# Editing an antibody Fv against a Methylobacterium DUF1488 protein

Our target was a DUF1488 domain-containing protein from Methylobacterium, or possibly one domain of it. The site centred on a loop near its N-terminus, with neighbouring strands, a helix and a second loop around the edges.

Target sequence: MPLERYTHGSPHYDAGTEGAIRFPMTDGQRVIACEITAEVLRDTFGEDGSDPLDEFLRHRAAIEAAASRAFDVGSFPNDLMELTTADFRGARPS

Starting antibody: VH: QVQLLESGAELARPGASVKLSCKASGYTFTTHYMQWVRQRPGQGLEWIGAIDPSDGLTRYSQKFKGKATLTADTSSSTASMQLSSLASEDSAVYYCARDERPIDYWGQGTSVTVSS VL: DIQMTQSPSSLSASLGGKVTITCKANQDIKDYLAWYQHKPGKGPRLLIYYASKLQSGISSRFSGSGSGRDYSFSISNLEPEDAATYYCLQTNGEPLTFGGGTKLEIK

Binding was never measured, so all the structures and outcomes here are computed predictions. Residues are numbered sequentially along each chain, not by an antibody scheme.

At the start, heavy-chain Y33 lay along target R5 and T7 through S10, while heavy-chain D99 and light-chain T91 hydrogen-bonded to target H8. Salt bridges surrounded this centre: heavy-chain D52 with target R5 and R60, heavy-chain D55 with target R5, heavy-chain R59 with target E4, and light-chain K30 with target D79. Each design was compared with the parent sequence, meaning the best one so far.

1. We began with heavy-chain R59G/light-chain K30Q. The arginine had paired with target E4 and rested against T7, and the lysine had paired with target D79. Should both edits be made, the prediction ran, recognition of the target would deteriorate. Both salt bridges disappeared, as did the hydrogen bonds from heavy-chain D99 and light-chain T91 to target H8. New packing against target L53 and V31 apparently did not compensate, though this design could not tell us which edit cost more.

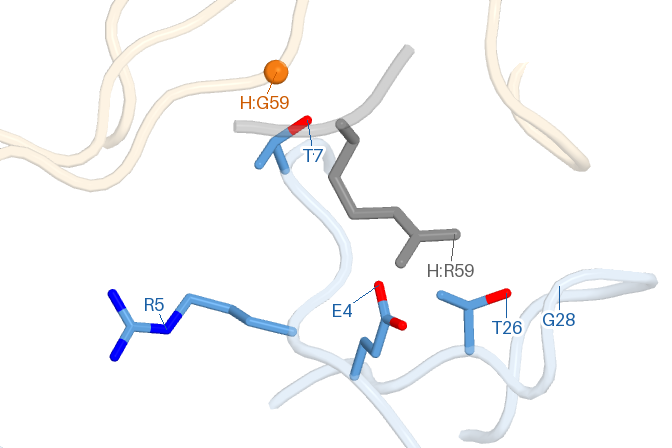
Heavy-chain R59G near target E4, R5 and T7, with the old side chain in gray, the new one in orange and target residues in blue. Only one of the repeated predictions is pictured each time, with dashes for its possible hydrogen bonds; the description keeps to bonds found in a majority of the models.

2. Next came heavy-chain H32K/P102L. The histidine in CDR-H1 had no consistent target contact, and the proline in CDR-H3 only grazed target H8. With these edits, the modelled complex seemed more tightly bound, and both were carried forward. The lysine merely brushed target S10, and the leucine H8. Heavy-chain E100, however, gained a backbone-to-backbone hydrogen bond with target S10, while heavy-chain R101 lost its packing on target G9 and its bond to H12. The antibody loops may have settled differently, but neither edit could be credited alone.

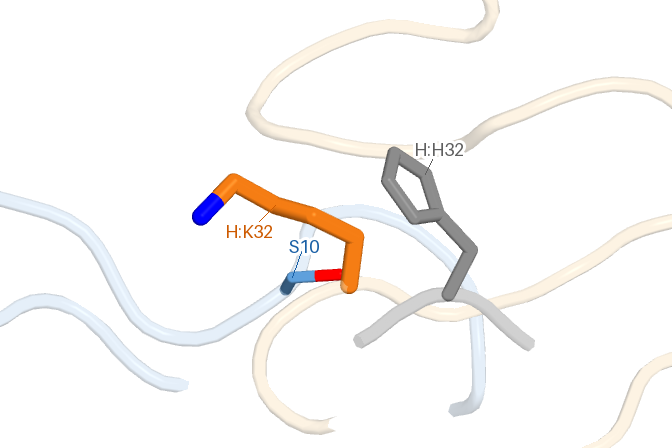
Heavy-chain H32K beside target S10.

3. We then looked at heavy-chain Y33E in CDR-H1. The tyrosine had covered target R5 and T7 through P11, hydrogen-bonding to R60 and, through its backbone, to S10. The predicted call was sharply reduced binding, so the parent sequence stood. No reliable placement emerged from which to read new contacts. Glutamate probably could not replace the broad aromatic surface on which the target loop rested, even with arginines nearby.

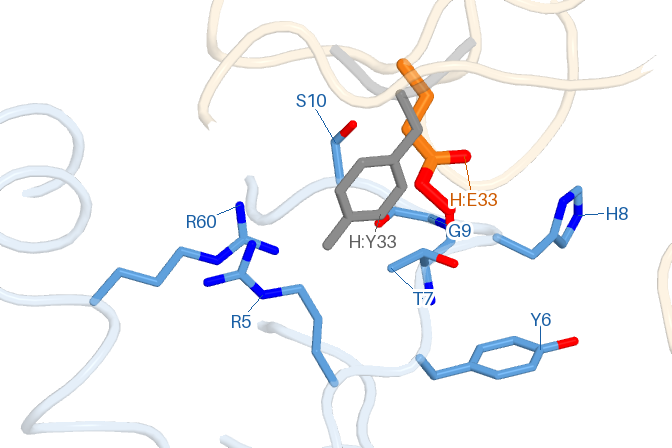
Heavy-chain Y33E with target R5 through S10 and R60.

4. Heavy-chain S54Y changed a CDR-H2 serine that had only skimmed target R5 and R60. Were this edit made, recognition was expected to improve, and it joined the parent sequence. The tyrosine packed against L57 on the target helix. Its larger ring likely reached a hydrophobic surface that serine was too short to cover.

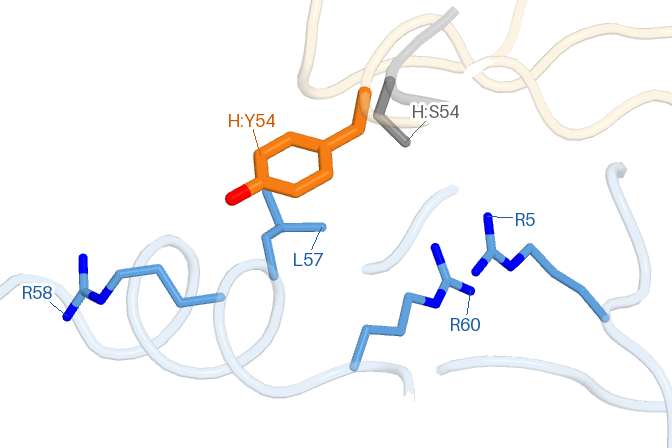
Heavy-chain S54Y with target R5, L57, R58 and R60.

5. Heavy-chain R59H replaced the CDR-H2 arginine that bridged to target E4, bonded to the R5 backbone and lay against T7. With histidine, the computed complex seemed about as tightly bound, and the edit was not kept. The salt bridge went, but the R5 and T7 contacts survived, and light-chain T91 and E94 gained hydrogen bonds to target H8 and T7, respectively. The bridge to E4 therefore looked dispensable, or at least replaceable.

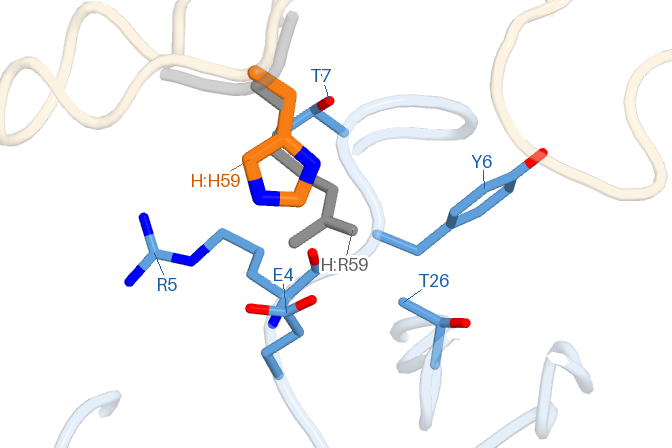
Heavy-chain R59H with target E4, R5, Y6 and T7.

6. In CDR-L3 we looked at light-chain N92R, where asparagine had made only glancing contact with target Y6 and V31. The prediction was reduced binding, and asparagine stayed. The arginine formed a salt bridge with target D79, but light-chain K30 lost its own bridge to that residue. Light-chain L96 also came away from target H8, although light-chain T91 gained a hydrogen bond there. The new charge seemed to displace an existing partner and disturb nearby packing.

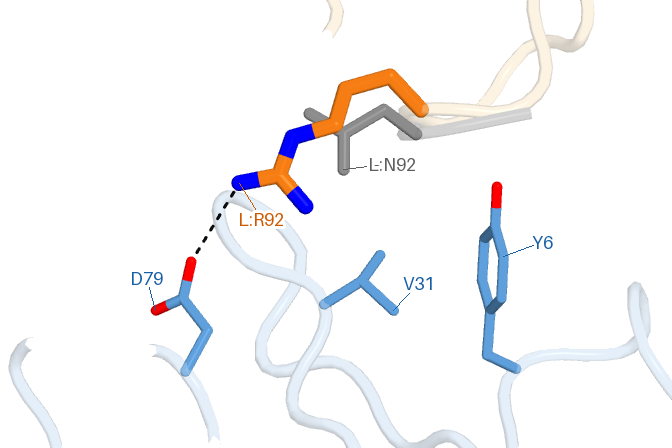
Light-chain N92R with target Y6, V31 and D79.

7. Heavy-chain K32D reversed the charge of a residue that just brushed target S10. Should that edit be made, recognition was predicted to deteriorate, so lysine remained. Aspartate touched S10 just as lightly, and light-chain T91 gained a hydrogen bond to target H8. These contacts did not explain the decline.

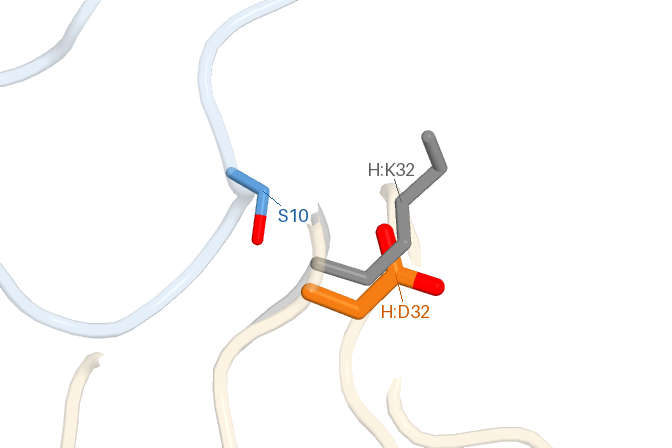
Heavy-chain K32D beside target S10.

8. Light-chain L96F put an aromatic ring in place of a CDR-L3 leucine that sat against target H8. With phenylalanine, the modelled complex seemed far more loosely bound, and the edit was dropped. The arrangement of the partners was too uncertain to assign contacts. One plausible reading was that the rigid, bulkier ring crowded the space occupied by the target histidine.

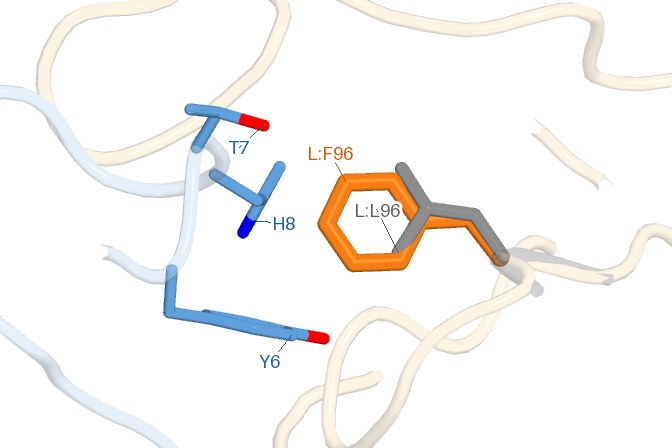
Light-chain L96F laid onto the pose of the parent sequence, with target Y6, T7 and H8.

9. We looked next at light-chain L96V, shortening that same leucine beside target H8. The predicted call was enhanced binding, and valine was carried forward. It still packed against H8, which gained contact with light-chain E94 and lost contact with heavy-chain Y33. Heavy-chain D99 also gained a hydrogen bond to the backbone of target S10. Taken with the phenylalanine result, this suggested a tight space where a smaller hydrophobic side chain let the loop sit better.

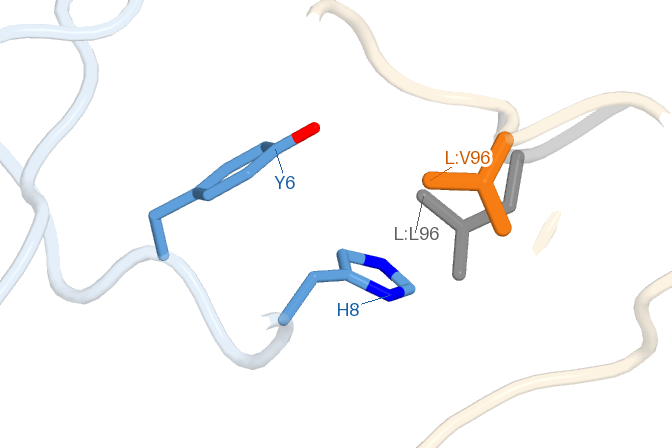
Light-chain L96V with target Y6 and H8.

10. Light-chain K30E reversed the charge of the CDR-L1 lysine paired with target D79. Were this edit made, predicted recognition would deteriorate, and the parent sequence was retained. Glutamate now placed a negative charge close to D79, and heavy-chain R59 lost its bond to the target R5 backbone. Contacts appeared elsewhere with target Y13, V31 and L53, but exchanging attraction for repulsion probably outweighed them.

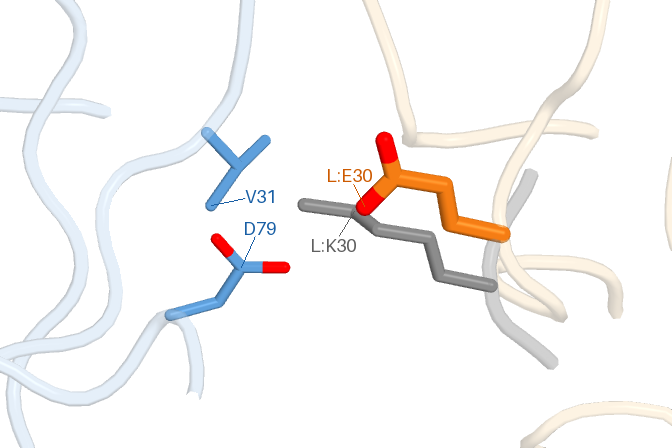
Light-chain K30E with target V31 and D79.

11. Heavy-chain D99S altered a CDR-H3 aspartate that lay against target H8 and hydrogen-bonded to the backbone of G9 and S10. With serine, the computed complex seemed much more loosely bound, so aspartate stayed. Only the bond from this residue's own backbone to S10 remained. Heavy-chain Y33 and R59 lost contacts with target R5, and light-chain E94 lost its bond to target H8, though light-chain T91 gained packing there. A carboxylate accepts hydrogen bonds well from backbone amides, and this one likely held the loop in position for its other partners.

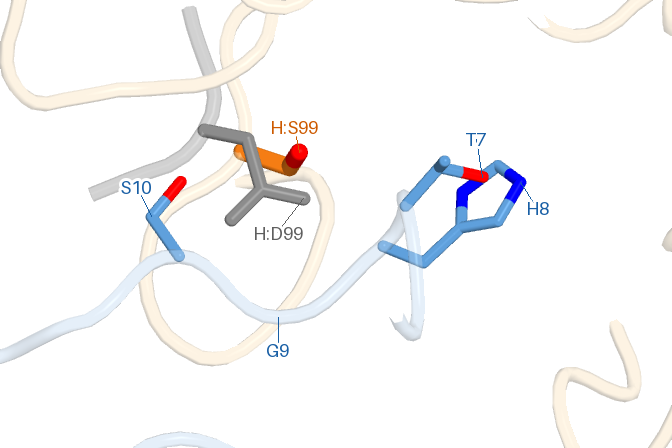
Heavy-chain D99S with target T7, H8, G9 and S10.

12. Back in CDR-H1, we looked at heavy-chain T31R, where threonine had rested on target L57. The prediction was essentially no effect on binding, and the edit was not adopted. Arginine made salt bridges with target D51 and D54 and packed against L53 instead of L57, while the heavy-chain E100 backbone gained a bond to target S10. Perhaps the new charge pairs only repaid the cost of shedding water and immobilising a long side chain.

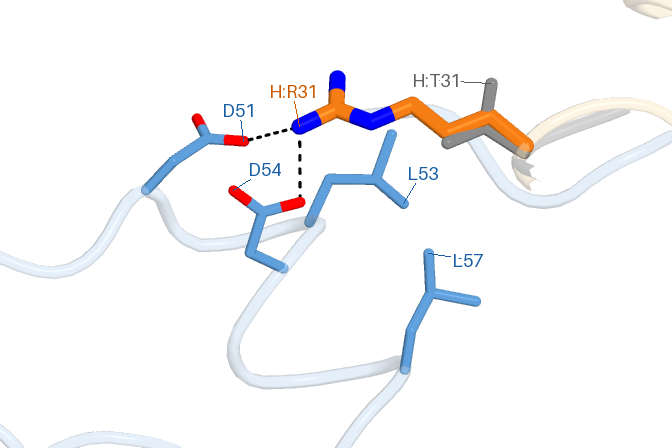
Heavy-chain T31R with target D51, L53, D54 and L57.

13. Light-chain K30I exchanged the lysine bridging to target D79 for a hydrophobic residue. Should this edit be made, recognition was expected to deteriorate, and lysine was kept. Isoleucine found no lasting contact, and light-chain E94 lost its hydrogen bond to target H8. Since an uncharged replacement also fell short, the salt bridge itself appeared valuable, beyond simply avoiding repulsion.

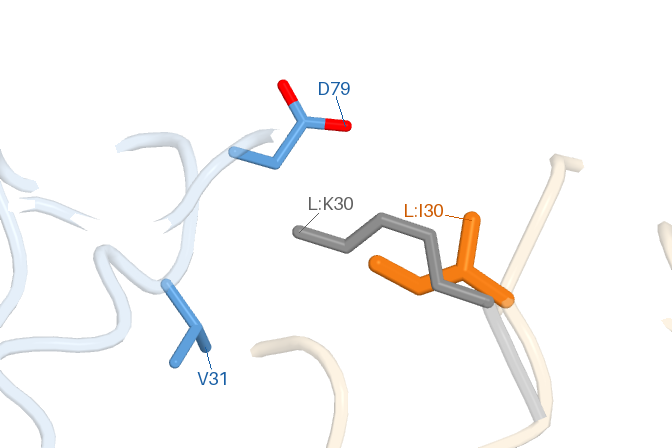
Light-chain K30I with target V31 and D79.

14. Heavy-chain K32N put a neutral amide where lysine had grazed target S10. With asparagine, the modelled complex seemed about as tightly bound, leaving the parent sequence in place. The faint S10 contact persisted, heavy-chain D99 gained a hydrogen bond to that serine, and light-chain E94 lost its hold on target H8. A positive charge was apparently not required at this position.

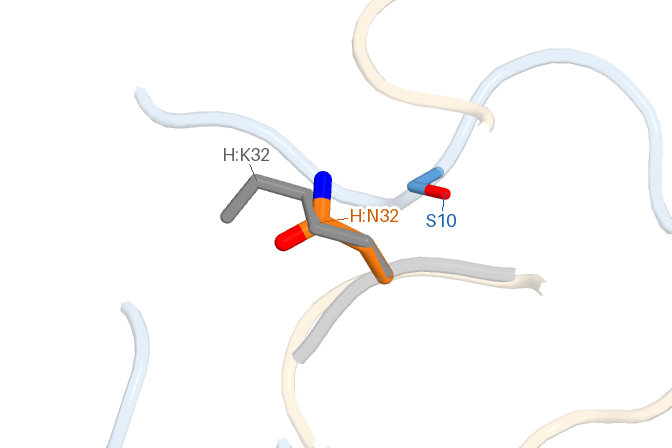
Heavy-chain K32N beside target S10.

15. We also looked at heavy-chain R59Q, replacing the arginine that engaged target E4, the R5 backbone and T7. The predicted call was about the same binding, so arginine remained. Glutamine kept only the T7 packing, while heavy-chain R101 gained a hydrogen bond to the target Y13 backbone and light-chain E94 to target T7. Histidine had kept that packing too, whereas glycine had nearly lost it. Covering T7 might thus matter more than charge, although glycine was never tried alone.

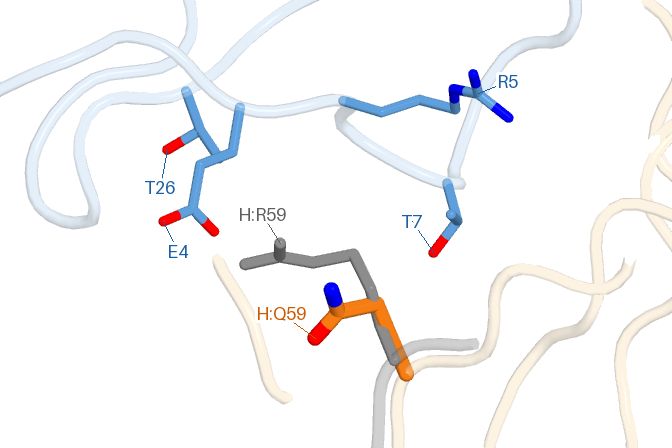
Heavy-chain R59Q with target E4, R5, T7 and T26.

16. Heavy-chain K32A trimmed the lysine skimming target S10 to a methyl group. Were this edit made, computed recognition would deteriorate, and it was set aside. Alanine still brushed S10, but heavy-chain D99 lost its bond to that residue's backbone. Meanwhile, heavy-chain Y33 gained packing on target H8, and heavy-chain E100 a backbone bond to target S10. Position 32 may have acted indirectly through its neighbours, since its own contacts did not separate lysine and asparagine from aspartate and alanine.

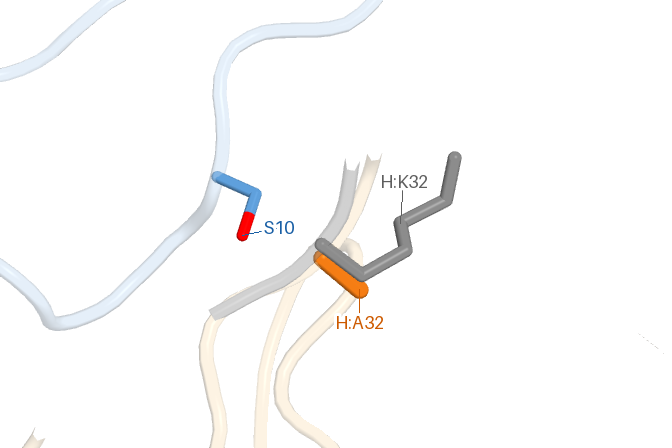
Heavy-chain K32A beside target S10.

The best design overall was therefore design 9, carrying heavy-chain H32K/S54Y/P102L and light-chain L96V. It was predicted to bind far better than the starting antibody, and its interface was modelled with confidence.

Final antibody: VH: QVQLLESGAELARPGASVKLSCKASGYTFTTKYMQWVRQRPGQGLEWIGAIDPYDGLTRYSQKFKGKATLTADTSSSTASMQLSSLASEDSAVYYCARDERLIDYWGQGTSVTVSS VL: DIQMTQSPSSLSASLGGKVTITCKANQDIKDYLAWYQHKPGKGPRLLIYYASKLQSGISSRFSGSGSGRDYSFSISNLEPEDAATYYCLQTNGEPVTFGGGTKLEIK

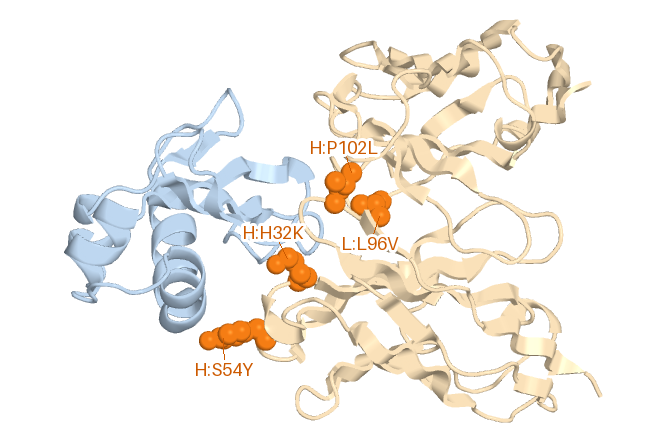
The whole final complex, with the target in pale blue, the antibody in pale orange and the side chains that differ from the start as orange spheres.

So what did this target want from a binder? Above all, the predictions favoured a close fit around its loop from R5 to P11. That meant a broad aromatic tyrosine at heavy-chain 33, an aspartate at heavy-chain 99 to hold the loop's backbone, and a small hydrophobic residue at light-chain 96 beside target H8. Heavy-chain D52 and D55 supplied acidic partners for the target's arginines, though neither was tested by an edit.

Around that centre, the predictions favoured tyrosine at heavy-chain 54 against target L57 and a positive lysine at light-chain 30 opposite target D79. Heavy-chain 59 accepted arginine, histidine or glutamine, all of which covered target T7. Heavy-chain 32 accepted lysine or asparagine alongside heavy-chain L102, whose separate contribution remained unknown.

They argued most strongly against glutamate at heavy-chain 33, serine at heavy-chain 99 and a bulky ring at light-chain 96. They also disfavoured removing the positive charge at light-chain 30, adding a competing arginine at light-chain 92, and placing aspartate or alanine at heavy-chain 32. New salt bridges at the rim brought no predicted gain, so the fit around the central loop came first.